# Substitutions in a minibinder against a Phaeodactylibacter DUF2478 protein

The target is a DUF2478 domain-containing protein from Phaeodactylibacter, possibly one domain of it.

Target sequence: MQNKVVIFTAPVKTGKTEVLMEWARGRANLGGILAPDLDGQRHLLKLRDRSLQAFQLSEEALAKAPAEGVVSICKFNFRAETFADARKTLLEDSQGRFDWVVVDEIGKLELKGEGLEPAVSAVVDWYHSGHGHGRLMLVVREEKLPQVLEYFNITDYDTVRMGGPMPD

Starting minibinder, 70 residues: PPPLYNMSLRELLRLFRSQLRRRRRVRRLAGEGDSDDDDDGFDINDPDFARLARRVLQFYEELQEIRRRQ

Computed backbone of the complex, before any changes:
């Protein structure tokens, strides 16, 4: 028996993006998002059409951006409109017929109710209640797993560990 | 059940209150919020409340945009 919610855990800086990108490369019918670093900059990759857009602001763009267009965490500045696009993508794709919907990555922002929230809460509840067509993969750093389980009230899930076999 | 993008404003407000409770629980697990903040009510003077409320309204508009595309 397989649970609808699957949690992919990895330690920090272990090449998780490369593993996830390779897994996704060989597959069709994926929804959701990956967040690869390309040329030192975070990007949003939408799996349904493989479109790619910048997540981070350049210094030039930051200087021109209105305050409401920027999402800051520590010393990083992200495009608010990219977060909005990601939230809408997760909501749309969770209602579709994808074999997998992927949420890469749940971190500090989401645990504070920001970033991809509240879309992730809604999508997790949808799948955890048994409604999604396929399965939901949540990408979570190992050290944050207890907080993520508590935050989203996830009680039924399968685990995929970095370095183990990737699911079909 | 109806699609998530048909979520009513009432359902969205329930989600918002749930998020406030979830944030409080996670802070307690981390030892950051184990002070006198065990009150189940919300604090309208909390700067985080205003910020999260604005995000809920932003999210509601995002849902409406998805609905219009259907």
């Amino acid at each position: 028996m397989q649970n609808k919610v699957v949690i992919f855990t990895a330690p920090v800086k272990t090449g998780k993006t490369e593993v996830l990108m390779e897994w996704a490369r060989g597959r069709a019918n994926l929804g959701g998002i990956l967040a690869p670093d390309l040329d030192g900059q975070r990007h949003l990759l939408k799996l349904r059409d493989r479109s790619l857009q910048a997540f981070q602001l350049s210094e030039e763009a930051l200087a021109k951006a209105p305050a409401e267009g920027v999402v800051s965490i520590c010393k990083f500045n992200f495009r608010a409109e990219t977060f909005a696009d990601a939230r809408k993508t997760l909501l749309e794709d969770s209602q579709g017929r994808f074999d997998w919907v992927v949420v890469d990555e749940i971190g500090k922002l989401e645990l504070k109710g920001e970033g991809l929230e509240p879309a992730v809460s809604a999508v997790v509840d949808w799948y955890h209640s048994g409604h999604g067509h396929g399965r939901l993969m949540l990408v979570v750093r190992e050290e944050k797993l207890p907080q993520v389980l508590e935050y989203f009230n996830i009680t039924d899930y399968d685990t995929v560990r970095m370095g183990g076999p990737m699911p079909d | 059940p109806p699609p998530l993008y048909n979520m009513s404003l009432r359902e969205l407000l329930r989600l918002f209150r749930s998020q406030l409770r979830r944030r409080r629980r996670v802070r307690r697990l981390a030892g950051e919020g184990d002070s006198d903040d065990d009150d189940d009510g919300f604090d309208i003077n909390d700067p985080d409340f205003a910020r999260l409320a604005r995000r809920v309204l932003q999210f509601y508009e995002e849902l409406q945009e998805i609905r219009r595309r259907q």

Every structure and every effect on binding described here is a computed prediction, not a measurement.

## Helix 1 and the N-terminal loop

The first variant combines the binder substitutions Arg22Met and Arg23Glu and is predicted to bind far more weakly than the starting design. In the parent sequence, Arg22 on helix 1 forms a salt bridge with the target's Asp125 and hydrogen bonds to its Ser121 and the backbone of its Tyr151. Arg23 donates a hydrogen bond to the backbone of the target's Lys112. The variant cannot be placed reliably on the target. Neither methionine nor glutamate can stand in for arginine as a charged hydrogen-bond donor, which may explain the loss.

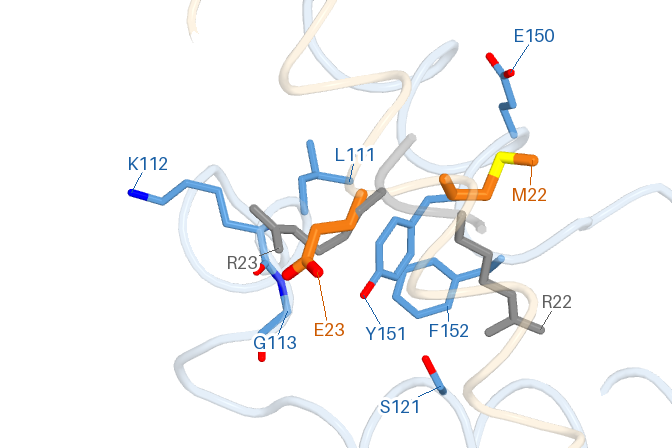
Arg22Met and Arg23Glu near the target's Lys112, Ser121 and Tyr151, with old side chains in gray, new ones in orange and target residues in blue. In every panel, a dashed line is a polar contact in that particular model; a bond that most other predictions lack is treated as absent in the text.

Leu4Tyr with Phe59Leu is computed to be strongly unfavorable. The binder's Leu4, in the N-terminal loop, nestles among the target's Leu91, Gln95, Ala122, Val123 and Trp126, while Phe59 on helix 2 covers the target's Leu91, Pro118 and Ala119. No dependable binding mode emerges for the variant. Tyrosine may crowd the first site, and leucine may underfill the second.

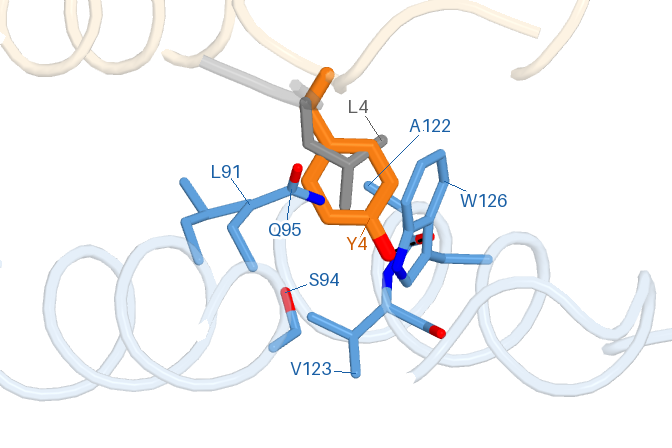
Leu4Tyr among the target's Leu91, Gln95, Ala122, Val123 and Trp126.

Pairing Leu4Phe with Leu52Ala is predicted to diminish binding sharply, again leaving the complex uncertain. Phenylalanine lacks tyrosine's hydroxyl, so the two results together suggest that the site around the binder's Leu4 suits a branched aliphatic side chain better than a ring. The evidence is indirect, since alanine also removes the side chain that helix 2 rests against the target's Gly113.

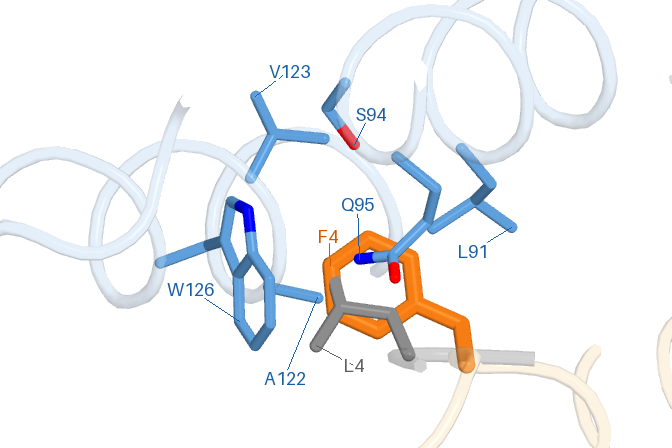
Leu4Phe beside the target's Leu91, Ala122, Val123 and Trp126.

## The target-facing sides of both helices

With Glu62Asn and Leu63Asn, predicted binding is greatly reduced. In the parent sequence, Glu62 on helix 2 pairs with the target's Arg87 and lies against its Ala84 and Lys88, and Leu63 touches the target's Leu91. The variant has no trustworthy placement. It probably suffers from losing both a complementary charge and a hydrophobic contact, and asparagine also tends to destabilize helices.

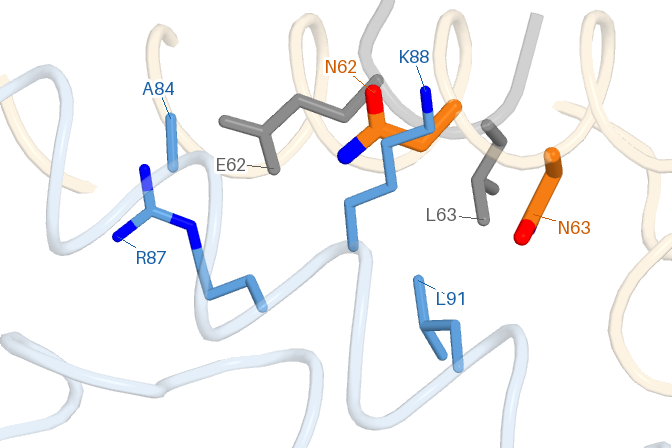
Glu62Asn and Leu63Asn opposite the target's Ala84, Arg87, Lys88 and Leu91.

Gln19Arg with Arg23His leaves predicted binding essentially unchanged. The binder's Gln19 hydrogen bonds to the target's Glu117 and Tyr151, whereas Arg19 bonds to Ser121, lies against Tyr151 and Phe152, and forms a salt bridge with Asp125. The binder's Arg22 gives up that same aspartate and pairs with the target's Glu150. His23 still touches the target's Lys112 and bonds to the backbone of neighboring Leu111. The polar network appears to be rearranged without net gain, and the parent sequence is retained.

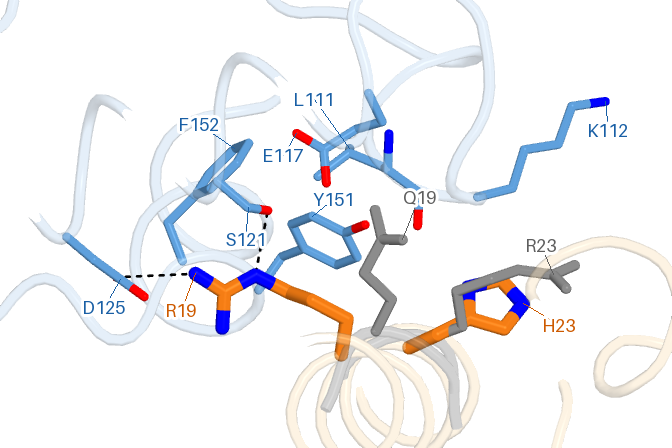
Gln19Arg and Arg23His near the target's Leu111, Lys112, Glu117, Ser121 and Asp125.

The variant carrying Leu52Ile and Glu62Asp is predicted to bind more tightly, and it becomes the parent sequence. Asp62 keeps the salt bridge to the target's Arg87 and the contact with Lys88, though it no longer reaches Ala84. Ile52 makes no lasting contact, where leucine touched the target's Gly113. Elsewhere, the binder's Gln19 gains a hydrogen bond to the target's Ser121, and its Arg23 and Arg51 gain bonds to the backbone of the target's Leu111 and Lys112, respectively. Some contacts lapse, including the salt bridge from the binder's Arg25 to the target's Glu150. The helices may settle a little differently, but the local contacts do not explain the gain, and neither substitution can be credited alone.

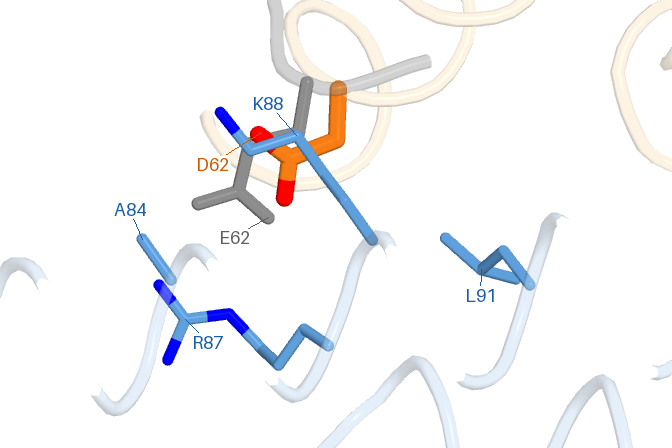
Glu62Asp next to the target's Ala84, Arg87 and Lys88.

## Along helix 2 and across to helix 1

Arg51Gln with Ile66Asn is predicted to diminish binding severely. Early in helix 2, Arg51 forms a salt bridge with the target's Glu114 in addition to its backbone hydrogen bond. Near the other end, Ile66 rests on the target's Lys88, Leu91 and Glu92. No convincing complex is found, plausibly because the helix loses a charged anchor and a hydrophobic one together.

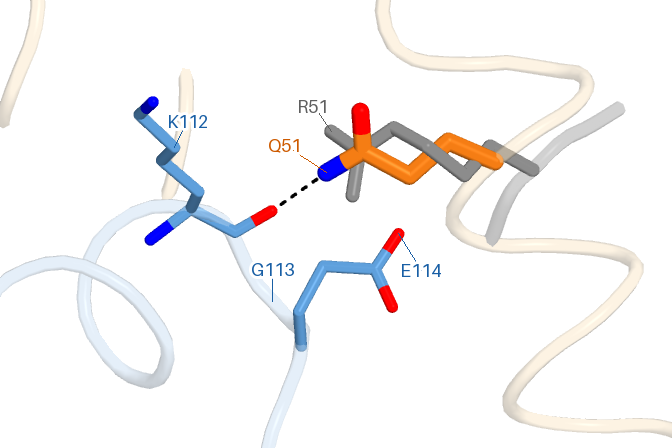
Arg51Gln by the target's Lys112, Gly113 and Glu114.

For Arg22Asn with Phe59Val, predicted binding is much reduced. The binder's Asn22 retains its contact and backbone hydrogen bond with the target's Tyr151 but loses Ser121, Asp125 and Phe152. Val59 still touches the target's Leu91, Pro118 and Ala119, but not Ala122, which phenylalanine reaches in this parent sequence. Both replacements are shorter and seem to span less of the target's surface.

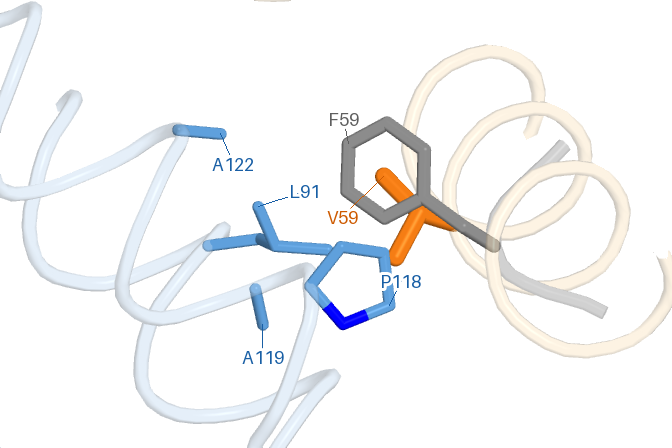
Phe59Val over the target's Leu91, Pro118, Ala119 and Ala122.

Arg51Trp together with Ile66Pro is computed to be highly unfavorable. The binder's Trp51 preserves the hydrogen bond to the backbone of the target's Lys112 and lies on Gly113, but the salt bridge to Glu114 is gone. Pro66 makes none of isoleucine's contacts and, lacking a backbone NH, probably distorts the end of helix 2. Either change could account for the result.

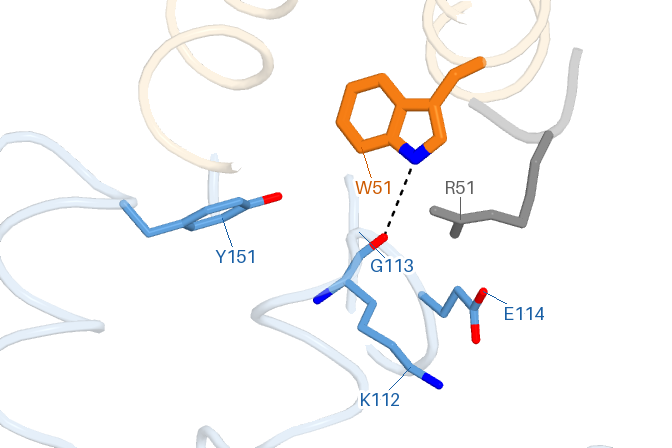
Arg51Trp alongside the target's Lys112, Gly113 and Glu114.

The variant with Val56Ile and Asp62Ser is predicted to bind more weakly. On helix 2, Ile56 makes a firmer contact with the target's Pro118, which valine only grazes. Ser62 stays against the target's Lys88 but has no charge to offer Arg87. The added packing apparently does not make up for the lost salt bridge.

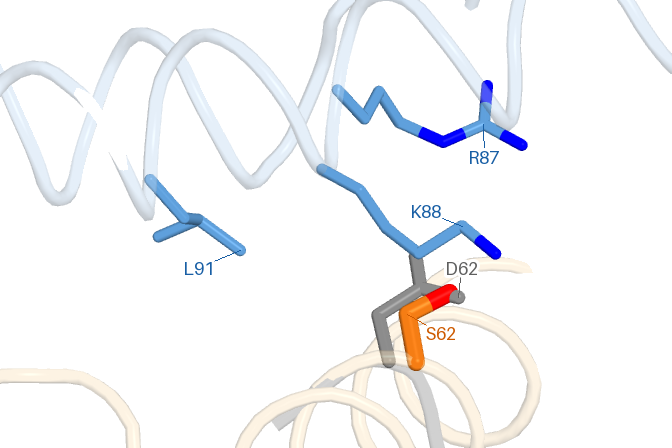
Asp62Ser facing the target's Arg87, Lys88 and Leu91.

Combining Arg22Asp and Ile66Gln is predicted to diminish binding greatly, and the binder's position becomes uncertain. Aspartate puts a negative charge where arginine paired with the target's Asp125, so repulsion is likely. Glutamine also brings a polar amide to the spot where the binder's Ile66 met the target's Leu91.

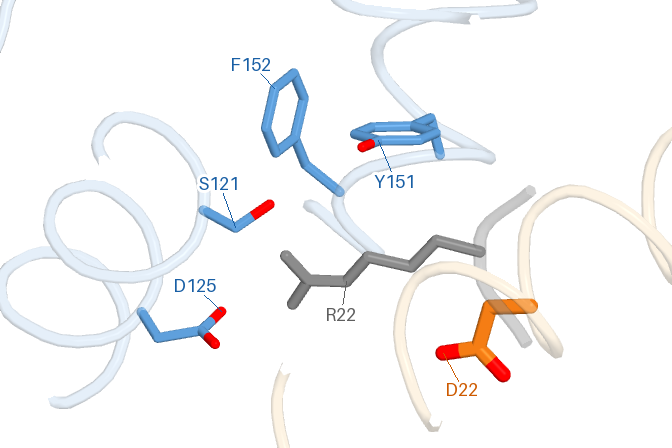
Arg22Asp, with the variant laid onto the parent's pose, near the target's Ser121, Asp125, Tyr151 and Phe152.

## Around the target's Leu111 to Glu114 segment

With Pro2Leu and Arg23Lys, predicted binding is sharply reduced. Binder position 2, in the N-terminal loop, only brushes the target's Trp126 as either residue. Lys23 keeps the positive charge but loses arginine's hydrogen bond to the backbone of the target's Leu111 and its close contact with Lys112. The salt bridges from the binder's Arg55 and Asp62 to the target's Glu114 and Arg87 also disappear. Since histidine made the backbone bond in a variant with unchanged predicted binding, donor geometry may matter more than charge at position 23. An effect of Leu2 on the loop's shape cannot be excluded.

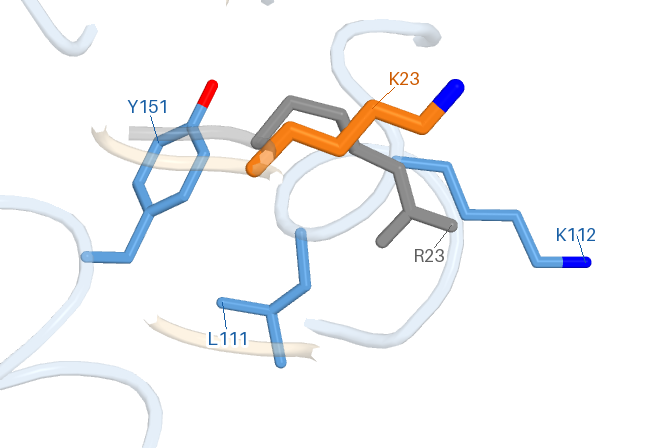
Arg23Lys near the target's Leu111, Lys112 and Tyr151.

Leu29Met with Arg55Ser is predicted to boost binding, and this variant becomes the parent sequence. On helix 1, Met29 keeps leucine's contacts with the target's Gln147 and Glu150 and extends to Pro146. On helix 2, Ser55 trades arginine's salt bridge with the target's Glu114 for a hydrogen bond to the backbone of Gly113. The binder's Ile52 now rests on that glycine, and its Pro3 meets the target's Gln95. A small side chain may let the helix sit snugly against this loop while the binder's Arg51 still pairs with the target's Glu114. The longer reach of methionine could equally contribute.

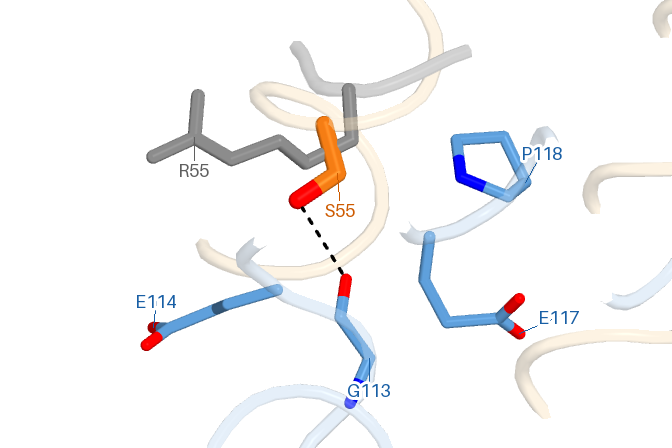
Arg55Ser beside the target's Gly113, Glu114, Glu117 and Pro118.

## The surface from the target's Arg87 to Tyr151

The variant with Phe59Val and Asp62Val is predicted to bind far more weakly. The binder's Val59 touches the same target residues as phenylalanine, Leu91, Pro118 and Ala119, though presumably over a smaller area. Val62 adds a contact with the target's Leu91 but forfeits the salt bridge to Arg87. The binder's N-terminal loop also loses contacts with the target's Gln95, Val123 and Trp126. As with serine and asparagine, an uncharged residue at position 62 accompanies a predicted loss.

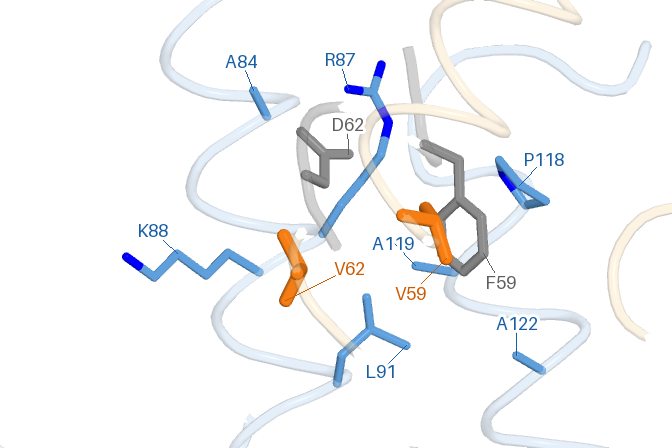
Phe59Val and Asp62Val opposite the target's Arg87, Lys88, Leu91, Pro118 and Ala119.

Arg22Phe with Gln58Glu is computed to be very unfavorable. The binder's Phe22 lies against the target's Glu150 and Tyr151 but cannot make arginine's salt bridge to Asp125 or its hydrogen bonds to Ser121 and the backbone of Tyr151 and Phe152. Position 58 on helix 2 only skims the target's Arg87, whether glutamine or glutamate. The loss of the arginine is therefore the likelier cause, consistent with the methionine, asparagine and aspartate variants.

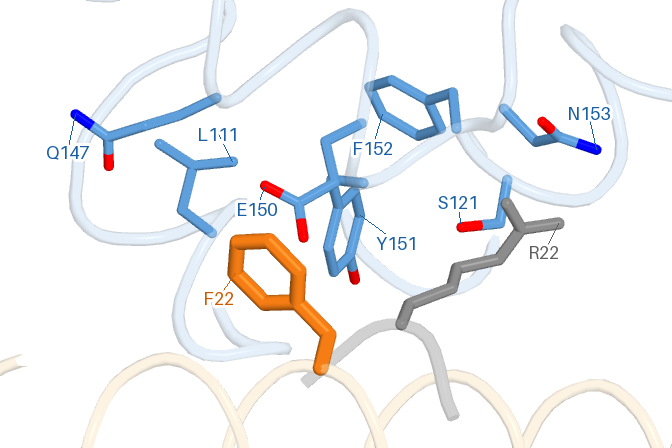
Arg22Phe near the target's Ser121, Glu150, Tyr151 and Phe152.

Predicted binding is about unchanged by Ala50Gln with Val56Phe, so the parent sequence stays. Binder position 50 has no persistent contact before or after. Phe56 reaches the target's Pro118, but the binder's Leu15 leaves that proline, and its Arg22 loses a hydrogen bond to the backbone of the target's Phe152. The new ring seems to replace existing packing without adding to it.

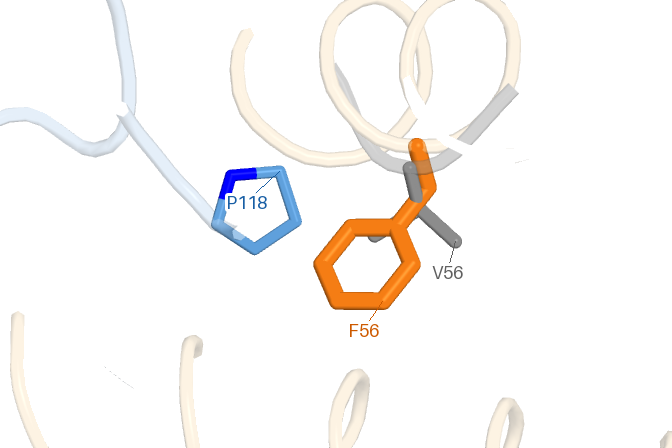
Val56Phe next to the target's Pro118.

## The resulting design and the target's preferences

The best design carries Leu29Met, Leu52Ile, Arg55Ser and Glu62Asp. It is predicted to bind more tightly than the starting design, and its interface is modelled with confidence.

Final sequence: PPPLYNMSLRELLRLFRSQLRRRRRVRRMAGEGDSDDDDDGFDINDPDFARIARSVLQFYEDLQEIRRRQ

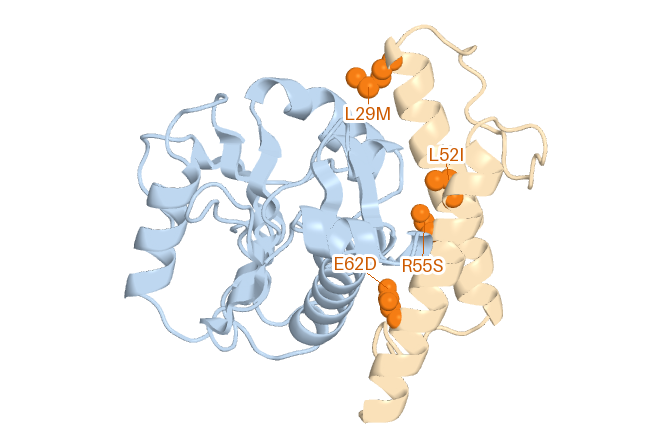
The whole final complex, with the target in pale blue, the binder in pale orange and the side chains that differ from the start as orange spheres.

Because every variant changes two residues, preferences at single positions are inferences. The predictions favor hydrophobic cover for the target surface around Leu91, Pro118, Ala122 and Trp126, supplied by the binder's Leu4, Phe59, Leu63 and Ile66. Around that core they favor arginine at binder position 22 for the target's Ser121, Asp125 and Tyr151, arginine at 51 for its Glu114, and an acidic residue at 62 for its Arg87. Position 23 appears to need a donor that reaches the backbone of the target's Leu111 or Lys112, as arginine and histidine do. Methionine at 29 with serine at 55 is favored as a pair, as is isoleucine at 52 with aspartate at 62.

The predictions argue against aromatic rings at binder position 4, smaller side chains at 59, polar residues or proline at 66, lysine or glutamate at 23, and removing the charge at 22, 51 or 62. Extra bulk at position 56 brings no evident predicted benefit.